Interviewer: The target is a MaoC-like domain-containing protein from Geodermatophilaceae, possibly just one domain of it: MPAATVVTGVEETQALAGRTLGTSSWVEVGAERVDRFCAATGTHPPVGPAGPTVPGLLVLSLTTTLMPELLESRGFALSVNYGCDSVRFPAEMPVGGRVRCTATVDAVGVVPGGVQLALTLVFEADGQAEPACVASTVVRRYL

The starting binder is a nanobody, numbered sequentially rather than by an antibody scheme: QVQLVESGGGLVQPGRSLRLSCAASGYTIEYYVMAWYRQAPGKQRELVASINLKGNTNYADSVKGRFTISRDNGKNTVYLQMNSLKPEDTAVYYCNVLGHDYWGQGTQVTVSS

The two are predicted to dock like this:
């Protein structure tokens, strides 16, 4: 597993614009995790022809688990998941399947008190032609 | 079964152009970051160019301004247009989904007078 890209402060973070950060390790998304997510959100897992599938929003939420493998930011006091410009779920993945994330940095801008990164995330499901999730996300890092 | 098949390589004189193609099956390339790599004899494989789902591209400094990565999602195919070729571009060229460790045969590009 390659080491995370490490940046310190505003200037080094700006240099990430246009860069590819790499691909995370695989994470298995088992029934226990799906059950906890569904219980917390008041819903039930979808069921496909081959059995239960992982909710797309759960896959998106794995950003918090997987992105630290790809990017470590230093010299900031606070990091905020500011939003998503778009999210799509091209294919469902089965419960018990594996997912990993590839990240690229689309843009970096200066904002009051810090920086804003626009990222493209692809959540590849093992053995599938289409990913489980593709997202354009926005993160802010404040000094 | 996932396959990525490179083609379009050959022997060319310096200053000429080549266009490489990469036909994919088993992946819908529209959703992935696609990349070209090259490996010269005795050297490590290096990333040459990448293109993400939005069409944002990145290039190695040694090829910037001379090479262009593109894709045709309808044909599930990735391209590398190589202009102003130099002897130091001589290598086997590979395409892949970014981060994948399995490699096809590649296509040989030789630039020699």
């Amino acid at each position: 597993m390659p080491a995370a890209t490490v940046v310190t402060g505003v200037e080094e973070t700006q240099a990430l614009a246009g860069r590819t950060l790499g691909t995370s390790s695989w994470v298995e998304v088992g029934a226990e995790r799906v059950d906890r997510f569904c219980a917390a959100t008041g819903t039930h897992p979808p069921v496909g022809p081959a059995g239960p599938t992982v909710p797309g929003l759960l896959v998106l939420s794995l950003t918090t688990t997987l992105m630290p493998e790809l990017l470590e930011s230093r010299g900031f006091a606070l990091s905020v998941n500011y939003g998503c410009d778009s999210v799509r779920f091209p294919a469902e993945m089965p419960v018990g399947g594996r997912v990993r994330c590839t990240a690229t940095v689309d843009a970096v801008g200066v904002v009051p008190g810090g920086v804003q990164l626009a990222l493209t995330l692809v959540f590849e499901a093992d053995g599938q032609a289409e990913p489980a999730c593709v997202a354009s996300t926005v993160v802010r890092r404040y000094l | 079964q996932v396959q990525l098949v490179e083609s379009g390589g050959g022997l060319v004189q310096p200053g000429r152009s080549l266009r490489l193609s990469c036909a994919a099956s088993g992946y819908t390339i529209e959703y992935y970051v696609m990349a070209w790599y090259r490996q010269a004899p005795g050297k490590q494989r290096e990333l040459v160019a990448s293109i993400n789902l939005k069409g944002n591209t990145n290039y190695a400094d040694s090829v910037k301004g001379r090479f262009t990565i593109s894709r045709d999602n309808g044909k599930n195919t990735v391209y590398l247009q190589m202009n102003s070729l130099k002897p130091e571009d001589t290598a086997v060229y590979y395409c892949n989904v970014l981060g994948h460790d399995y490699w096809g045969q590649g296509t040989q590009v030789t630039v020699s007078s």

How does it sit?

Designer: The structures and outcomes here all come from a model, so they are plausible but unmeasured. In the binder's CDR1, Tyr31 and Tyr32 lie against the target's loops, around Pro90 and Ala129 to Pro131. CDR2 covers the target's strands, where the binder's Asn52, Lys54 and Asn56 converge on Asp106. In CDR3, Leu98 rests on the target's Thr20, while His100 joins Tyr27 of CDR1 in hydrogen bonding to the target's Glu124.

Interviewer: The binder's Tyr31 lies against the target's Pro90, Glu130 and Pro131. Should Tyr31Trp be considered a downgrade?

Designer: No, it is predicted to be a lateral move, so the starting design stays. Tryptophan keeps both prolines and trades Glu130 for Val134. Either ring probably covers the prolines adequately.

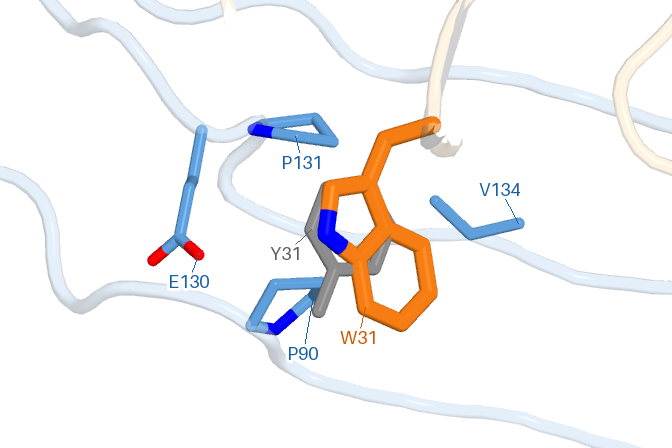
Tyr31Trp beside the target's Pro90, Glu130, Pro131 and Val134, with the old side chain gray, the new one orange and target residues blue. Dashes in these pictures mark polar contacts in a single prediction; the description keeps to bonds found in a majority of the models.

Interviewer: In CDR2, Leu53 touches the target's Thr120, Val122 and Val134. Can Leu53Ser be regarded as beneficial?

Designer: Yes, the model favors it, and it becomes the best design so far. Serine only grazes Thr120 and Val134, so the contacts don't explain the gain. Perhaps leucine is too bulky to sit comfortably against these strands.

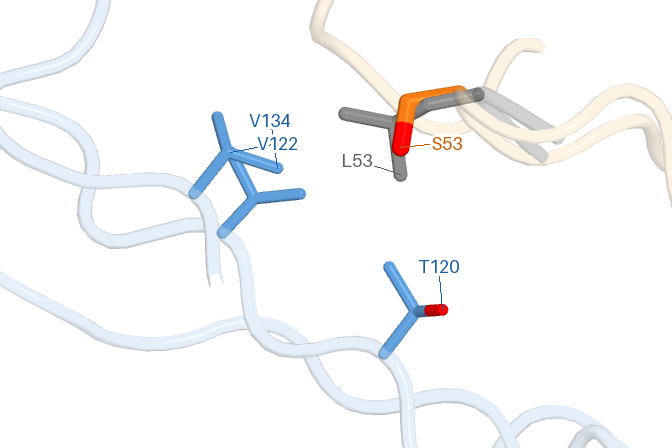
Leu53Ser with the target's Thr120, Val122 and Val134.

Interviewer: Given that light contact with Thr120 and Val134, does Ser53Ala disrupt association?

Designer: No, predicted association is essentially unaffected, and serine stays. Alanine just brushes Val134. The hydroxyl seems dispensable, which suggests that small size is what matters.

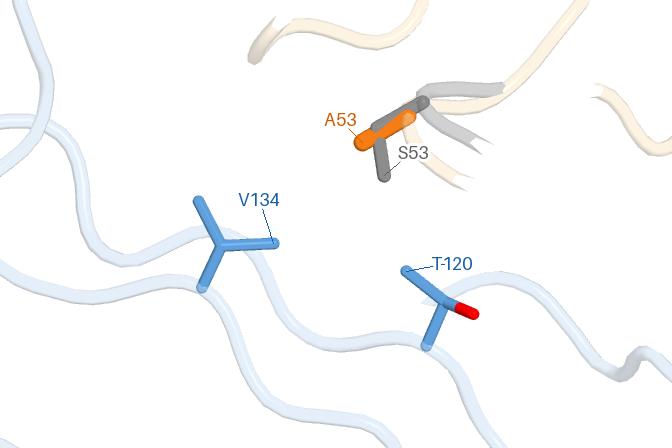
Ser53Ala with the target's Thr120 and Val134.

Interviewer: Tyr31 now touches the target's Pro90, Glu130, Pro131 and Val134, and Asn56 in CDR2 hydrogen bonds to Asp106. Would Tyr31Trp together with Asn56Thr make binding worse or better?

Designer: Better, by prediction, and both are carried forward. Trp31 gives up Glu130 and reaches the target's Arg88. Thr56 keeps the Asp106 bond and adds contact with Gly18 and Thr104, although the binder's Asn52 and Leu98 lose hydrogen bonds to Thr104 and Thr23, respectively. Threonine's mix of hydroxyl and methyl may suit this spot, but the mutant doesn't separate the two mutations.

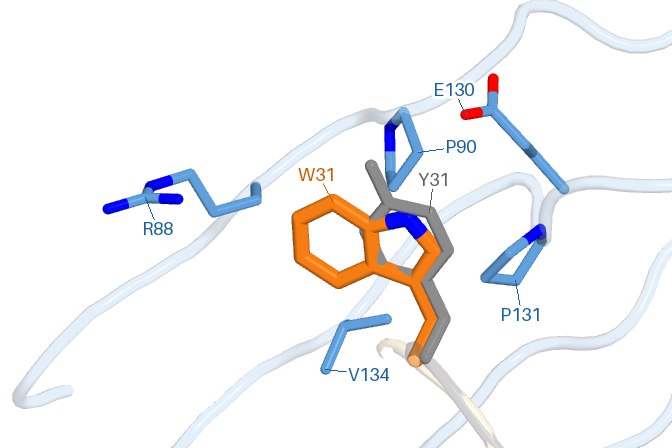
Tyr31Trp with the target's Arg88, Pro90, Glu130, Pro131 and Val134.

Interviewer: Asn52, also in CDR2, rests on the target's Thr104 and hydrogen bonds to Asp106. Does the Asn52Ile mutant bind more tightly than the best design so far?

Designer: No, it is expected to bind far less tightly, and is dropped. Isoleucine hardly reaches Thr104, Asp106 or Thr120, and the binder's Thr56 loses its own Asp106 bond. A side chain that cannot donate a hydrogen bond probably unsettles the whole polar cluster.

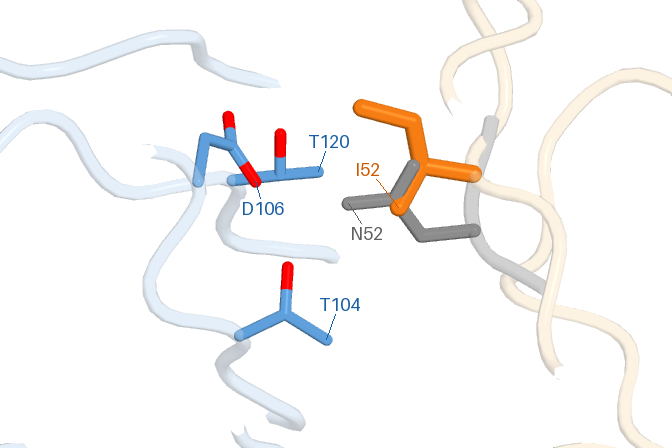
Asn52Ile with the target's Thr104, Asp106 and Thr120.

Interviewer: Further along CDR2, Asn58 touches the target's Gly18 and hydrogen bonds to its backbone. What's the verdict on Asn58His?

Designer: Favorable: predicted binding improves, and histidine is kept. It lies against the target's Arg19 instead, while the binder's Val33 gains contact with Thr20. A flat ring along an arginine may be worth more than an exposed hydrogen bond that water could replace.

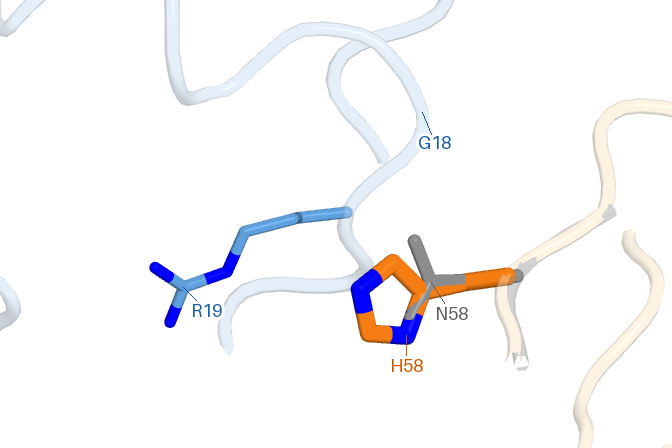
Asn58His with the target's Gly18 and Arg19.

Interviewer: Leu98 in CDR3 sits on the target's Thr20. Is Leu98Phe a downgrade?

Designer: No, it is a predicted upgrade, and joins the best design so far. Phenylalanine spans the target's Thr20 and Gly22. Glycine leaves the backbone exposed, which likely gives a broad ring room to lie flat.

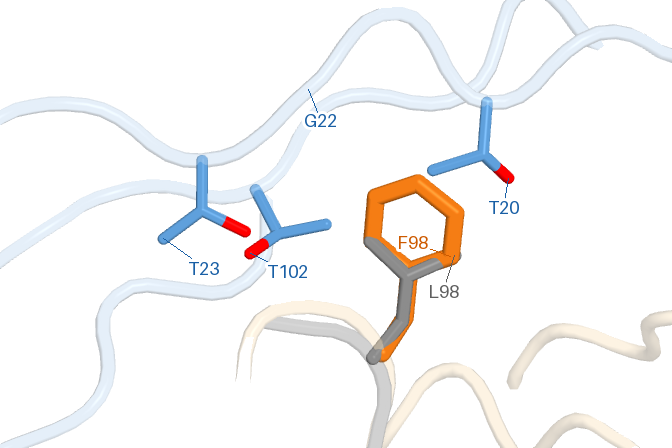
Leu98Phe with the target's Thr20, Gly22, Thr23 and Thr102.

Interviewer: Tyr32 in CDR1 contacts the target's Val122, Glu124, Ala129, Glu130 and Pro131, and hydrogen bonds to the Ala129 backbone. Is Tyr32Asp beneficial?

Designer: No, the model finds it severely detrimental, so tyrosine stays. The mutant has no reliable predicted placement, so I can't describe new contacts. Presumably, removing the ring and putting a negative charge near two glutamates both hurt.

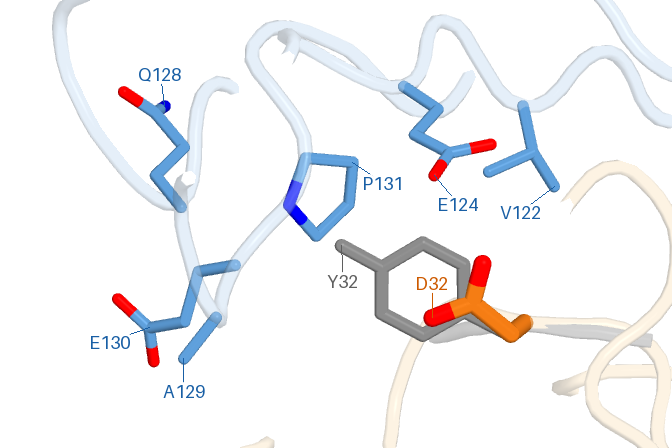
Tyr32Asp laid onto the earlier design's pose, with the target's Val122, Glu124 and Gln128 to Pro131.

Interviewer: Thr28 in CDR1 forms a backbone-to-backbone hydrogen bond with the target's Ala129. Does Thr28Arg disrupt association?

Designer: No, modelled association is about the same, and threonine remains. Arginine preserves that bond and adds contact with the target's Glu130, without forming a salt bridge. This position seems to contribute mainly through its backbone.

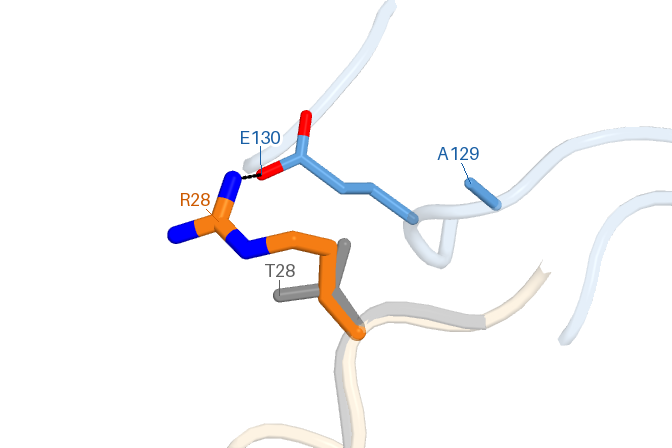
Thr28Arg with the target's Ala129 and Glu130.

Interviewer: Trp31 covers the target's Arg88, Pro90, Pro131 and Val134. Would Trp31Phe make binding worse or better?

Designer: Neither, in the prediction, so tryptophan stays. Phenylalanine exchanges Arg88 for Glu130 and keeps the rest. All three aromatics appear to serve here. That hints that Thr56 drove the earlier paired gain, though it is never tried alone.

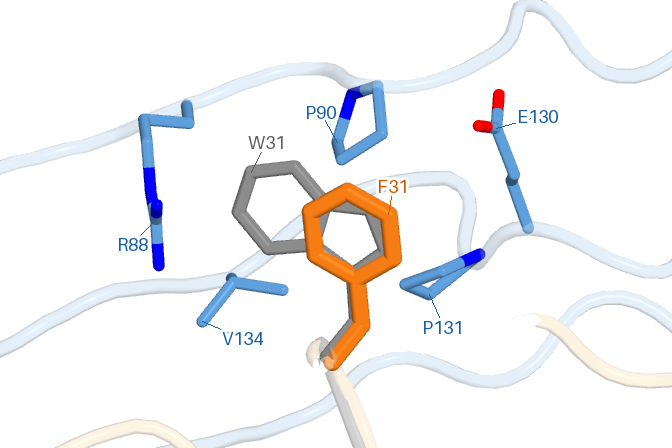
Trp31Phe with the target's Arg88, Pro90, Glu130, Pro131 and Val134.

Interviewer: Back at Tyr32, between the target's Val122, Glu124 and the Ala129 loop, does the Tyr32Leu mutant bind more tightly?

Designer: No, less tightly according to the model, and it is set aside. Leucine touches only Glu124, and the binder's Tyr27 loses its hydrogen bond to that residue, while His100 no longer packs against it. Hydrophobicity alone apparently cannot replace tyrosine's reach and hydroxyl.

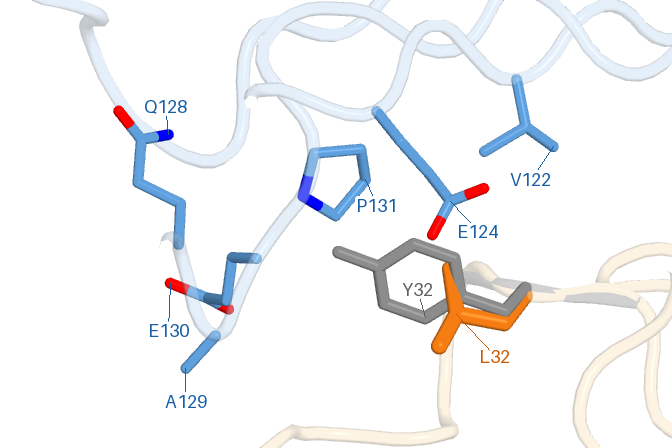
Tyr32Leu with the target's Val122, Glu124 and Gln128 to Pro131.

Interviewer: And Asn52, on the target's Thr104 and bonded to Asp106: what's the verdict on Asn52Tyr?

Designer: Unfavorable, with much weaker predicted binding, so asparagine stays. Tyrosine touches Thr104 but makes no bond to Asp106, and the binder's Thr56 loses its hold on Gly18, Thr104 and Asp106. Lys54 gains a hydrogen bond to the target's Ser136, evidently too little to compensate. As with isoleucine, both Asp106 bonds go, suggesting that the site needs a compact donor.

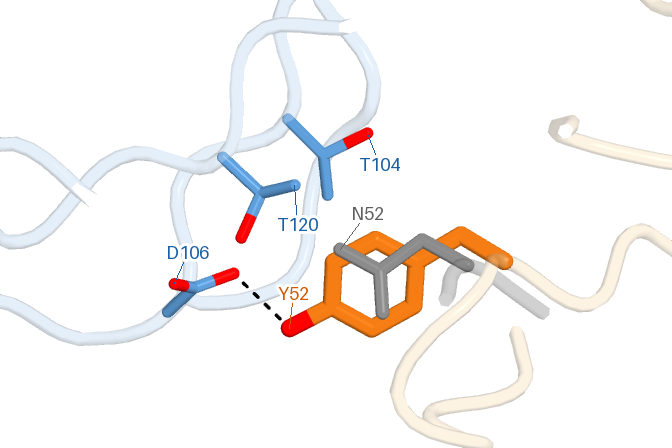
Asn52Tyr with the target's Thr104, Asp106 and Thr120.

Interviewer: Tyr32's contacts include the target's Glu124 and Glu130. Should Tyr32Lys be considered a downgrade?

Designer: Yes, a large predicted downgrade, and it isn't kept. Lysine hydrogen bonds to the Ala129 backbone but loses the ring's packing and pairs with neither glutamate. The binder's Tyr27 and Thr28 also lose their bonds to Glu124 and Ala129, respectively. With either charge faring worse than leucine, the ring probably both fills this site and steadies CDR1.

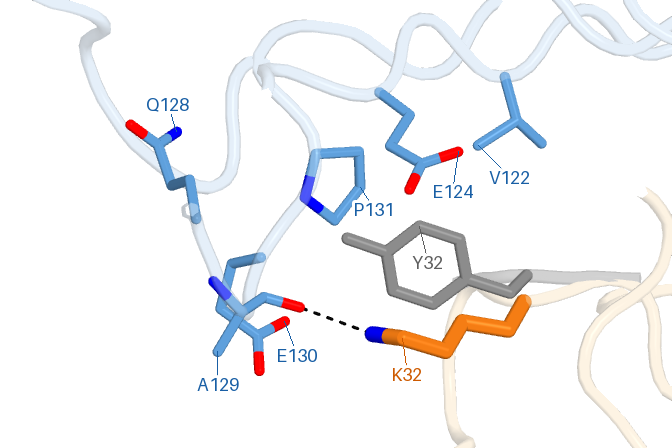
Tyr32Lys with the target's Val122, Glu124 and Gln128 to Pro131.

Interviewer: Gly26 in CDR1 only skims the target's Ala129. Is Gly26Tyr beneficial?

Designer: No, it is inconsequential in the model, and glycine remains. Tyrosine lies against the target's Gln128 and Ala129 and hydrogen bonds to the backbone from Gly127 to Ala129, but the binder's Tyr27 loses its Glu124 bond. The gains and the loss may cancel.

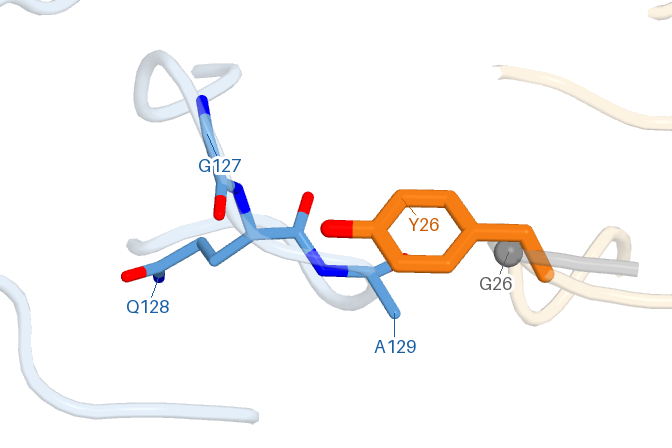
Gly26Tyr with the target's Gly127, Gln128 and Ala129.

Interviewer: Ser53 grazes the target's Thr120 and Val134, while Thr56 touches Gly18, Thr104 and Asp106, hydrogen bonding to the aspartate. Do Ser53Leu and Thr56Asn together disrupt association?

Designer: Yes, predicted association weakens, so neither is kept. Leu53 touches Thr120, and Asn56 retains only the Asp106 bond, although the binder's Lys54 gains hydrogen bonds to Thr120 and Ser136. Restoring these starting residues may bring back crowding at 53 and give up packing at 56, but their shares can't be separated.

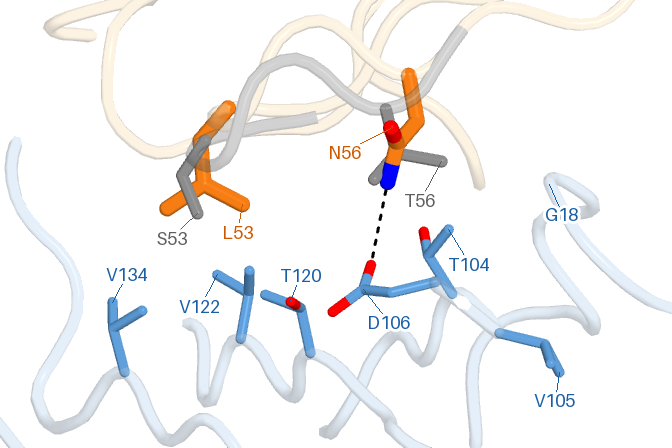
Ser53Leu and Thr56Asn with the target's Gly18, Thr104, Asp106, Thr120, Val122 and Val134.

Interviewer: Which design comes out best overall?

Designer: The one carrying Tyr31Trp, Leu53Ser, Asn56Thr, Asn58His and Leu98Phe. It is predicted to bind far better than the start, with a confidently modelled interface: QVQLVESGGGLVQPGRSLRLSCAASGYTIEWYVMAWYRQAPGKQRELVASINSKGTTHYADSVKGRFTISRDNGKNTVYLQMNSLKPEDTAVYYCNVFGHDYWGQGTQVTVSS

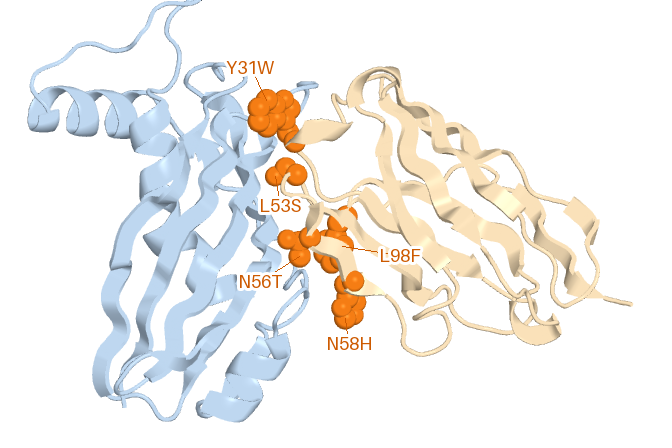
The final complex, with the target pale blue, the binder pale orange and side chains that differ from the start as orange spheres.

Interviewer: So what does this target want from a binder?

Designer: The predictions favor two anchors: Tyr32, filling the space between the target's Val122, Glu124 and the Ala129 loop, and Asn52, bonded to the target's Asp106, probably best accompanied by Thr56. Around them, they favor a small residue at binder position 53, histidine at 58 against the target's Arg19, and phenylalanine at 98 over Thr20 and Gly22. Any of the three aromatics tried suits position 31. The binder's Tyr27 and His100 hold Glu124 and Thr28 holds the Ala129 backbone, though extra contacts from 26 or 28 bring no clear gain. The predictions argue against charged or aliphatic replacements at 32, bulky or nonpolar ones at 52, and leucine at 53.